# Designing a minibinder against CheD

The target is the chemoreceptor glutamine deamidase CheD from a Marinilabiliales bacterium.

Target sequence: MKKTVYVNTGALAFGSENVILNSGAIGSCVVVTIFDKEKRIGAMAHIMLPGESPKKHKPSNKYAANAIRNLHNYFVETTSKSENLICCIVGGANVLRKKDDRLCRDIIKSVEEEILKNNLIISKRNVGDELRRTMQFDTSTGDVFYSIGNSGLSLLWSIDN

Starting binder sequence: EEEFAVDDDEFQDLMDDLREAQYEFIENGGDEETVDLIDDLLEFAATFFGDNGDDETEAELENAMSKMSKISGKDARKILKKIKRAERKFKR

Every structure here is a prediction, and every statement about binding is inferred from those structures, not measured.

## 1. D9Y, E20D and D39V

What happens when the starting binder takes D9Y, E20D and D39V together?

Predicted affinity is lower, and the starting design remains the current lead. Originally, binder D9 forms a salt bridge with target R132, E20 rests against target K98 and L103, and D39 only grazes target K62 and Y63. The variant cannot be placed reliably on the target. Losing the salt bridge may matter, but no single mutation can be blamed.

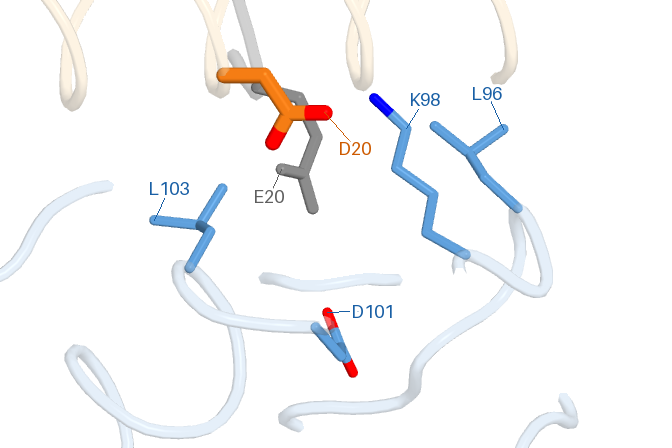
E20D, with the variant overlaid on the earlier pose, shows the old side chain in gray, the new in orange, and target L96, K98, D101 and L103 in blue. Each close-up shows one of several predicted models, with close polar atoms joined by dashes; the discussion ignores those that don't recur across predictions.

## 2. D13L

How does the binder respond to D13L in its first helix?

Predicted affinity increases, and D13L is carried forward. The aspartate lies against target L96 and pairs with R132, whereas the leucine packs against target V95. Binder E20 picks up L96, while binder Q12 and D16 lose their contacts with R132. A nonpolar side chain seems to suit this hydrophobic loop well enough to outweigh the lost charge pairing.

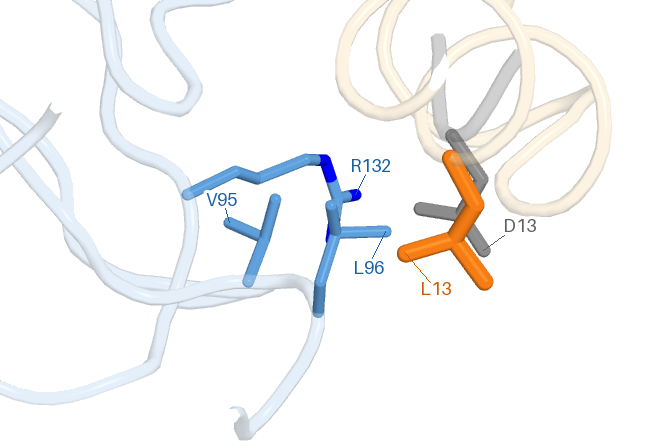
D13L is shown with target V95, L96 and R132.

## 3. Q12M

What does Q12M do one position earlier in the helix?

The variant is a better predicted binder and becomes the current lead. Glutamine touches only target A25, while methionine also reaches G27, V95 and R132. Its flexible, nonpolar chain probably fills the space between these target loops more completely. Binder D16 also settles against target S28.

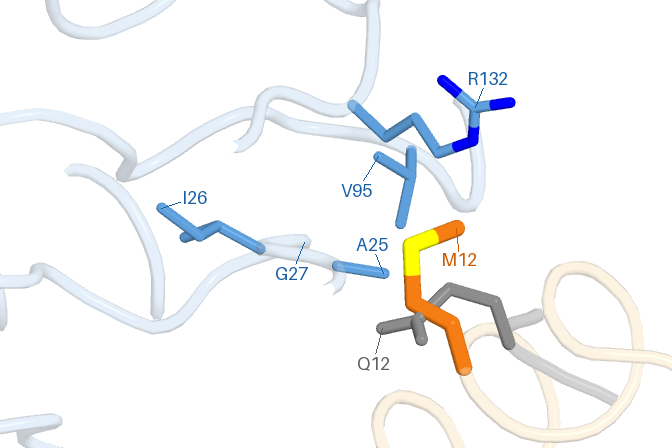
Q12M is shown with target A25, I26, G27, V95 and R132.

## 4. D16P

What follows from D16P, in the middle of the first helix?

Predicted affinity is far lower, so D16 stays. This aspartate hydrogen-bonds to both the side chain and the backbone of target S28, and is flanked by target G27, V95 and L96. With proline, no dependable pose emerges. Proline cannot reproduce those bonds and tends to kink helices, so lost polar contacts and a distorted backbone are both plausible causes.

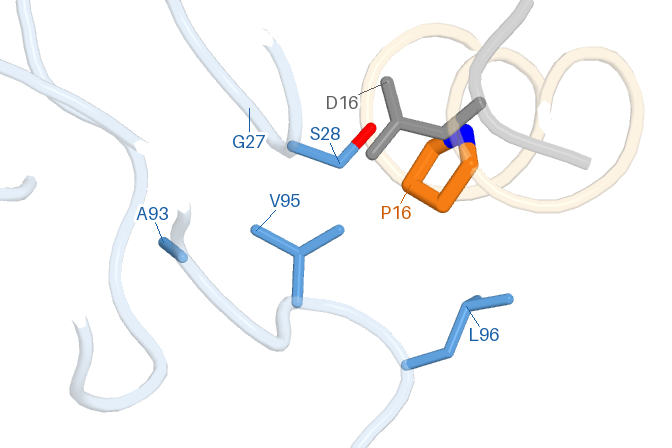
D16P is shown with target G27, S28, A93, V95 and L96.

## 5. E20Y

How does E20Y compare with the current lead?

It scores below the lead in predicted affinity and is dropped. Binder E20 lies against target K98 and L103 and now forms a salt bridge with K98. Tyrosine keeps the packing and adds target L96, but cannot pair charges. Binder D17, E27 and E43 also lose packing against target L96, R102 and K62, respectively. The ring's added surface apparently does not repay these losses.

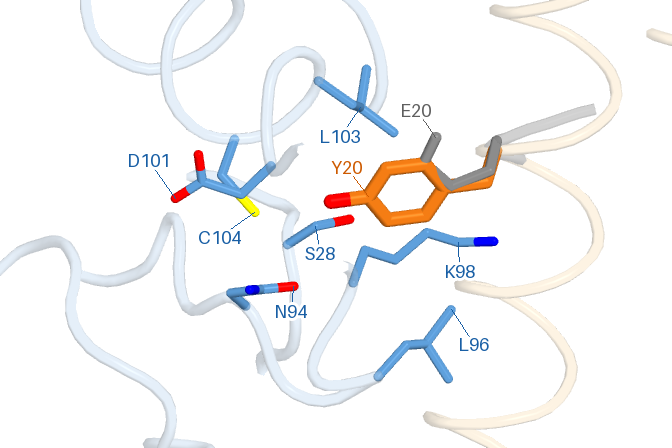
E20Y is shown among target residues including L96, K98, D101 and L103.

## 6. D17H, Y23Q and D36Y

What is the combined effect of D17H, Y23Q and D36Y?

Predicted affinity decreases sharply, and none is kept. In the lead, binder D17 touches target L96, and Y23 lies across target L49, P50 and L103 while hydrogen-bonding to D106. In the second helix, binder D36 forms salt bridges with target K55 and K58. The variant has no trustworthy pose. Removing either the aromatic ring or the acid could be costly, but their effects cannot be separated.

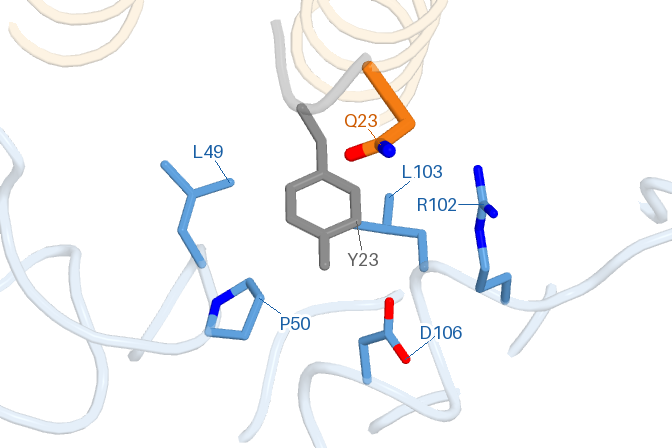
Y23Q is shown with target L49, P50, R102, L103 and D106.

## 7. E20D, I26Y and E27K

How does the binder fare with E20D, I26Y and E27K?

It is a poorer predicted binder, and the current lead stands. The shorter D20 keeps the salt bridge to target K98 but trades L103 for L96. Binder I26 touches target Y63, whereas Y26 finds no lasting partner. K27 gives up the salt bridge to target R102 and only brushes it. New polar contacts from binder D39 and D40 to target Y63 and K58 apparently fail to compensate, though the responsible mutation is unclear.

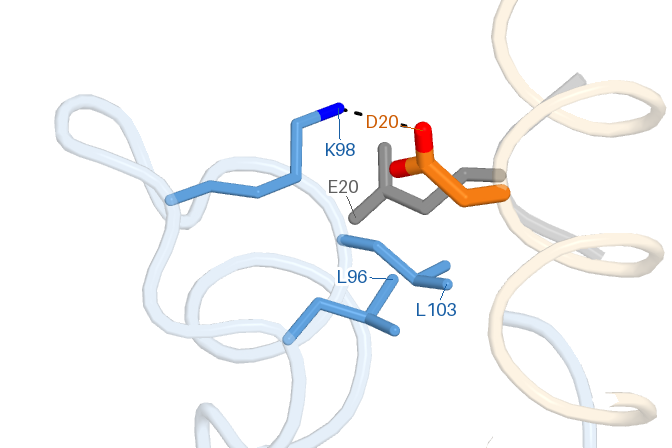
E20D is shown with target L96, K98 and L103.

## 8. D39W

What does D39W do on its own in the second helix?

Predicted affinity is much lower, and D39 is retained. The aspartate makes only glancing contact with target K62 and Y63, yet the tryptophan variant cannot be confidently positioned. Such sparse contacts do not explain the size of the drop. The ring may be too bulky, or the negative charge may matter beside this lysine-rich target loop.

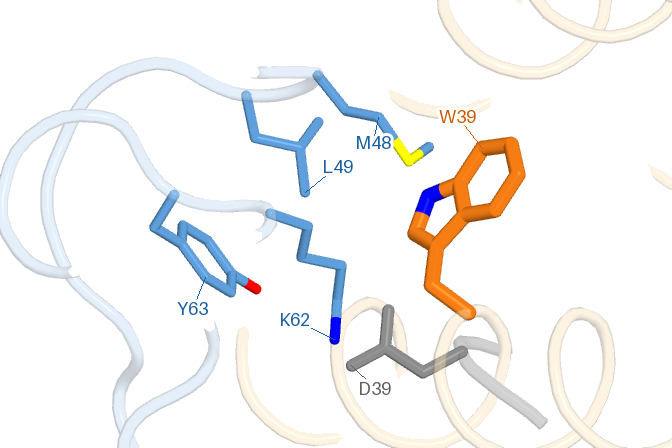
D39W is shown with target M48, L49, K62 and Y63.

## 9. I26V, E32D and D39W

What happens when D39W is combined with I26V and E32D?

This variant scores far below the current lead in predicted affinity and is set aside. V26 loses the contact with target Y63, while D32 touches target P54 just as E32 does. W39 now packs against target M48, L49 and K62, but binder Y23 loses L49 and E27 loses its packing on target R102. The ring may gain its place at the expense of other contacts. Since D39W alone also lowers predicted affinity sharply, it is the likeliest cause.

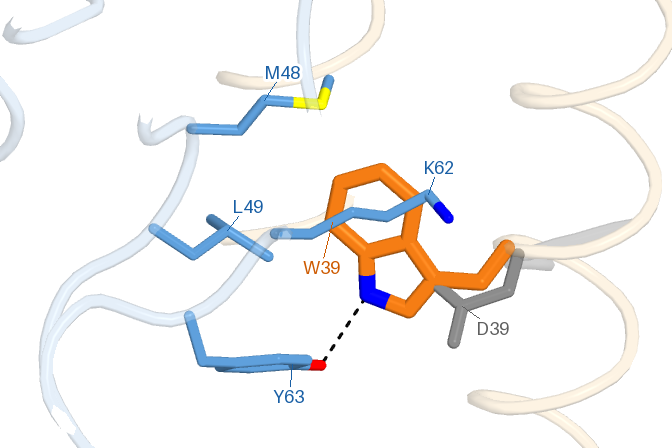
D39W, here in the combined variant, is shown with target M48, L49, K62 and Y63.

## 10. R19A

What is the effect of R19A in the first helix?

Predicted affinity is higher, making this the current lead. Arginine hydrogen-bonds to target S28 and touches M48, L49 and L103, while alanine keeps only M48. Further along the helix, however, binder D8 gains a hydrogen bond to the backbone of target A25, and M12 reaches target I26. Although a few other contacts fade, removing a long, charged side chain from largely nonpolar surroundings may let the helix sit better.

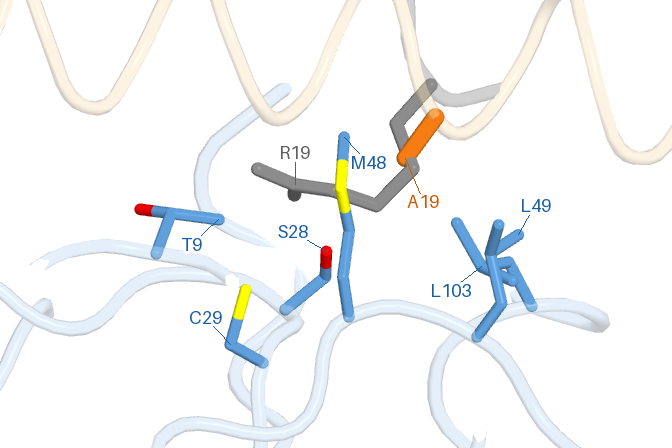
R19A is shown with target T9, S28, C29, M48, L49 and L103.

## 11. E2N

What does E2N do near the binder's N-terminus?

Predicted affinity is essentially unchanged, and the mutation is not adopted. Neither glutamate nor asparagine at this loop position holds a contact with the target, which probably explains why the charge matters so little.

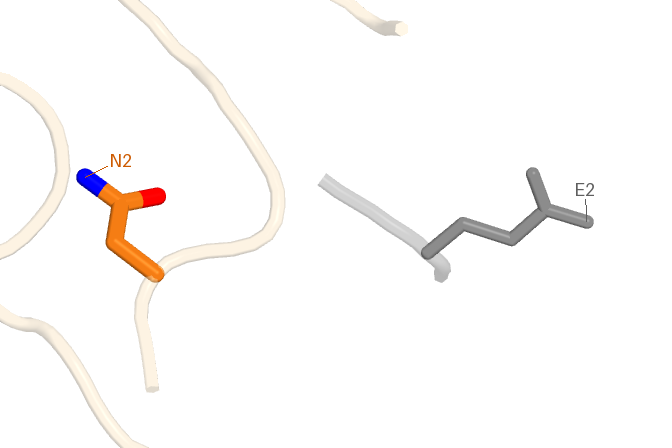
E2N is shown with the old binder overlaid on the new pose and no target residue near enough to draw.

## 12. E27K

How does E27K perform by itself?

It scores about level with the current lead in predicted affinity, so E27 stays. The glutamate lies against target R102 and forms a salt bridge with it, while lysine hardly reaches it. Tolerance of a charge reversal suggests that this pairing contributes little. It also points toward E20D or I26Y in variant 7, although that variant has a different background.

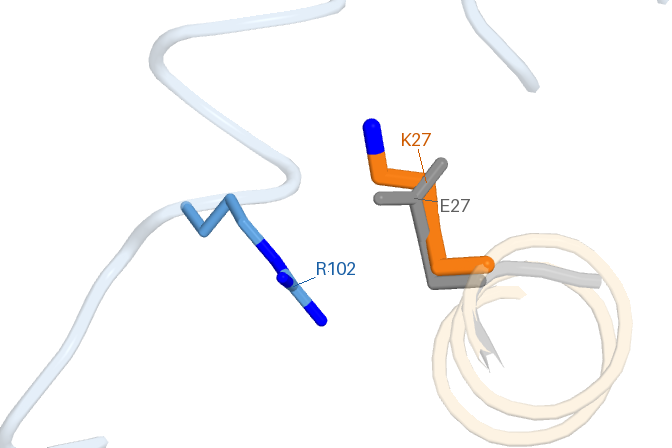
E27K is shown with target R102.

## 13. E27N

What about E27N, an uncharged residue at the same position?

Predicted affinity holds about steady, and the lead is unchanged. Asparagine still touches target R102 without the salt bridge, and binder D17 regains target L96. Again the charge seems dispensable, perhaps because water competes for this pairing.

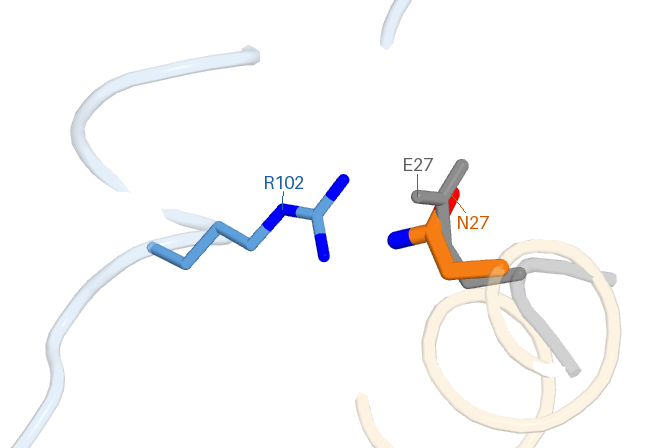
E27N is shown with target R102.

## 14. M12L

How does M12L, an exchange of nonpolar side chains, turn out?

Predicted affinity decreases, so M12 remains. Leucine keeps target A25, I26, G27 and R132 but misses V95. Binder D8 also loses its hold on target A25, and M15 leaves target T9, despite some new packing elsewhere. With glutamine also inferior here, the site seems to favor methionine's combination of reach and nonpolar character.

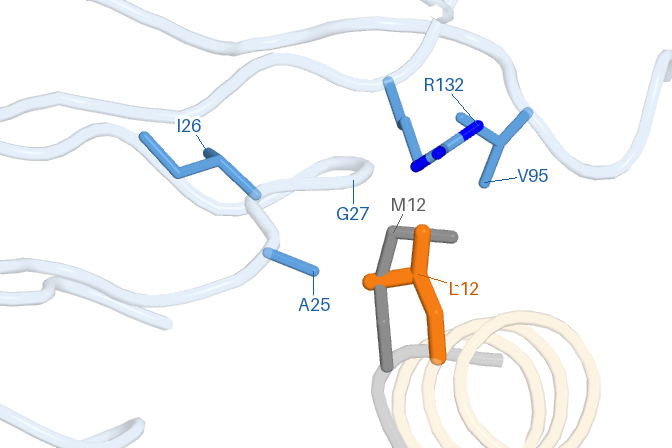
M12L is shown with target A25, I26, G27, V95 and R132.

## 15. E27D

What does shortening the acid with E27D do?

The variant is a comparable predicted binder and does not replace the current lead. Aspartate keeps the salt bridge to target R102 but no longer packs against it. Other contacts shift both ways: binder D39 pairs with target K55, for example, while Y23 loses target L49. Acidic, neutral and basic residues thus perform alike at binder position 27.

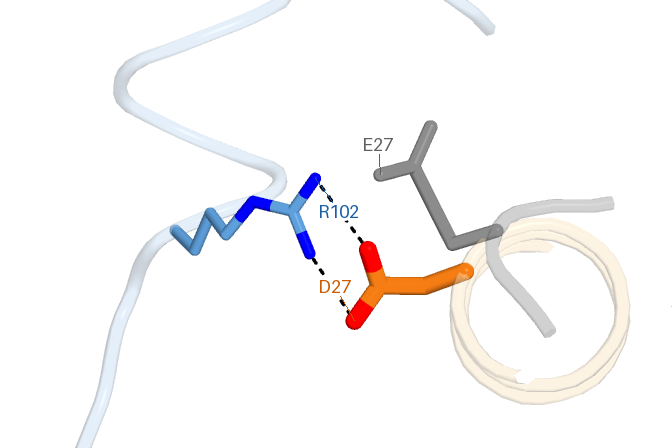
E27D is shown with target R102.

## 16. E2N, F11Y and Q22A

What results from making E2N, F11Y and Q22A together?

Predicted affinity increases, and all three are kept. Binder F11 only skims target T9, whereas Y11 packs against N8 and T9 and hydrogen-bonds to the T9 backbone, presumably through its added hydroxyl. A22 gives up the glutamine's hydrogen bond to target Y63, and N2 remains free of steady contacts. Binder D51 also engages target Y6 and N8, taking over a backbone hydrogen bond to N8 from binder G50. E2N alone makes no clear difference, so the gain probably comes from F11Y, Q22A or both.

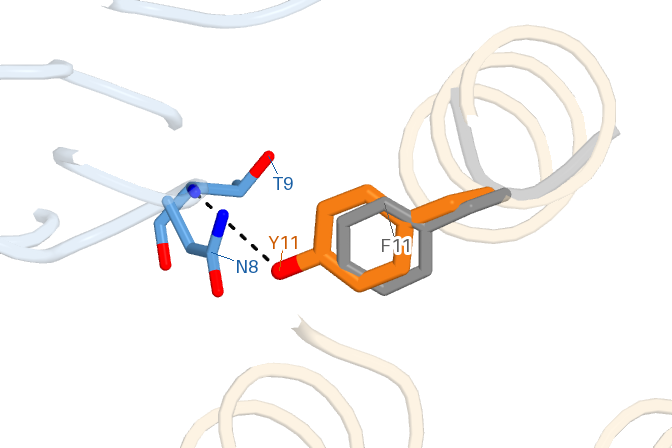
F11Y is shown with target N8 and T9.

## What the predictions favor against CheD

Variant 16 is the best design overall. It carries E2N, F11Y, Q12M, D13L, R19A and Q22A, and has a confidently modelled interface and far higher predicted affinity than the starting binder.

Final binder sequence: ENEFAVDDDEYMLLMDDLAEAAYEFIENGGDEETVDLIDDLLEFAATFFGDNGDDETEAELENAMSKMSKISGKDARKILKKIKRAERKFKR

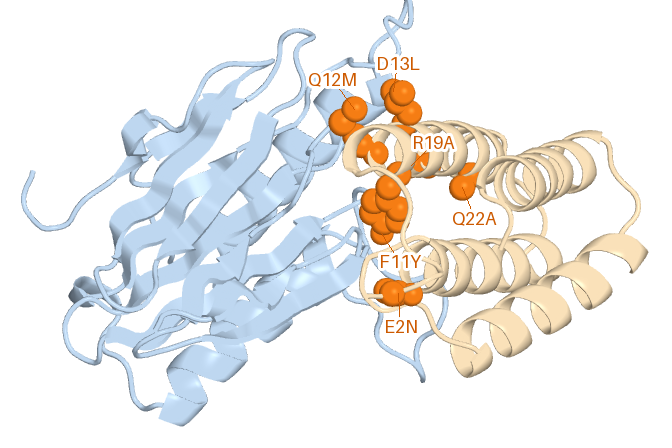
The final complex shows the target in pale blue and the binder in pale orange, with side chains that differ from the start as orange spheres.

Along the binder's first helix, the predictions favor methionine at position 12, reaching from target A25 to V95, leucine over aspartate at 13, and alanine over arginine at 19, beside target M48. Polar groups add specific bonds: binder D16 to target S28, D8 to the A25 backbone, Y11 to the T9 backbone and D9 to R132. Binder E20 rests on target K98 and L103, and Y23 covers the L49, P50 and L103 patch while bonding to D106. The individual contributions of D8, D9, Y11 and Y23 are not isolated.

The second helix presents acids to the target's lysines, with binder D39, D40 and E43 pairing with K55 or K62. Beyond it, binder D51 holds target N8.

The predictions disfavor proline at binder position 16, tyrosine at 20, tryptophan at 39 and leucine in place of M12. Positions 2 and 27 tolerate the mutations tried, so predicted affinity depends more on a well-fitted first helix than on keeping every salt bridge.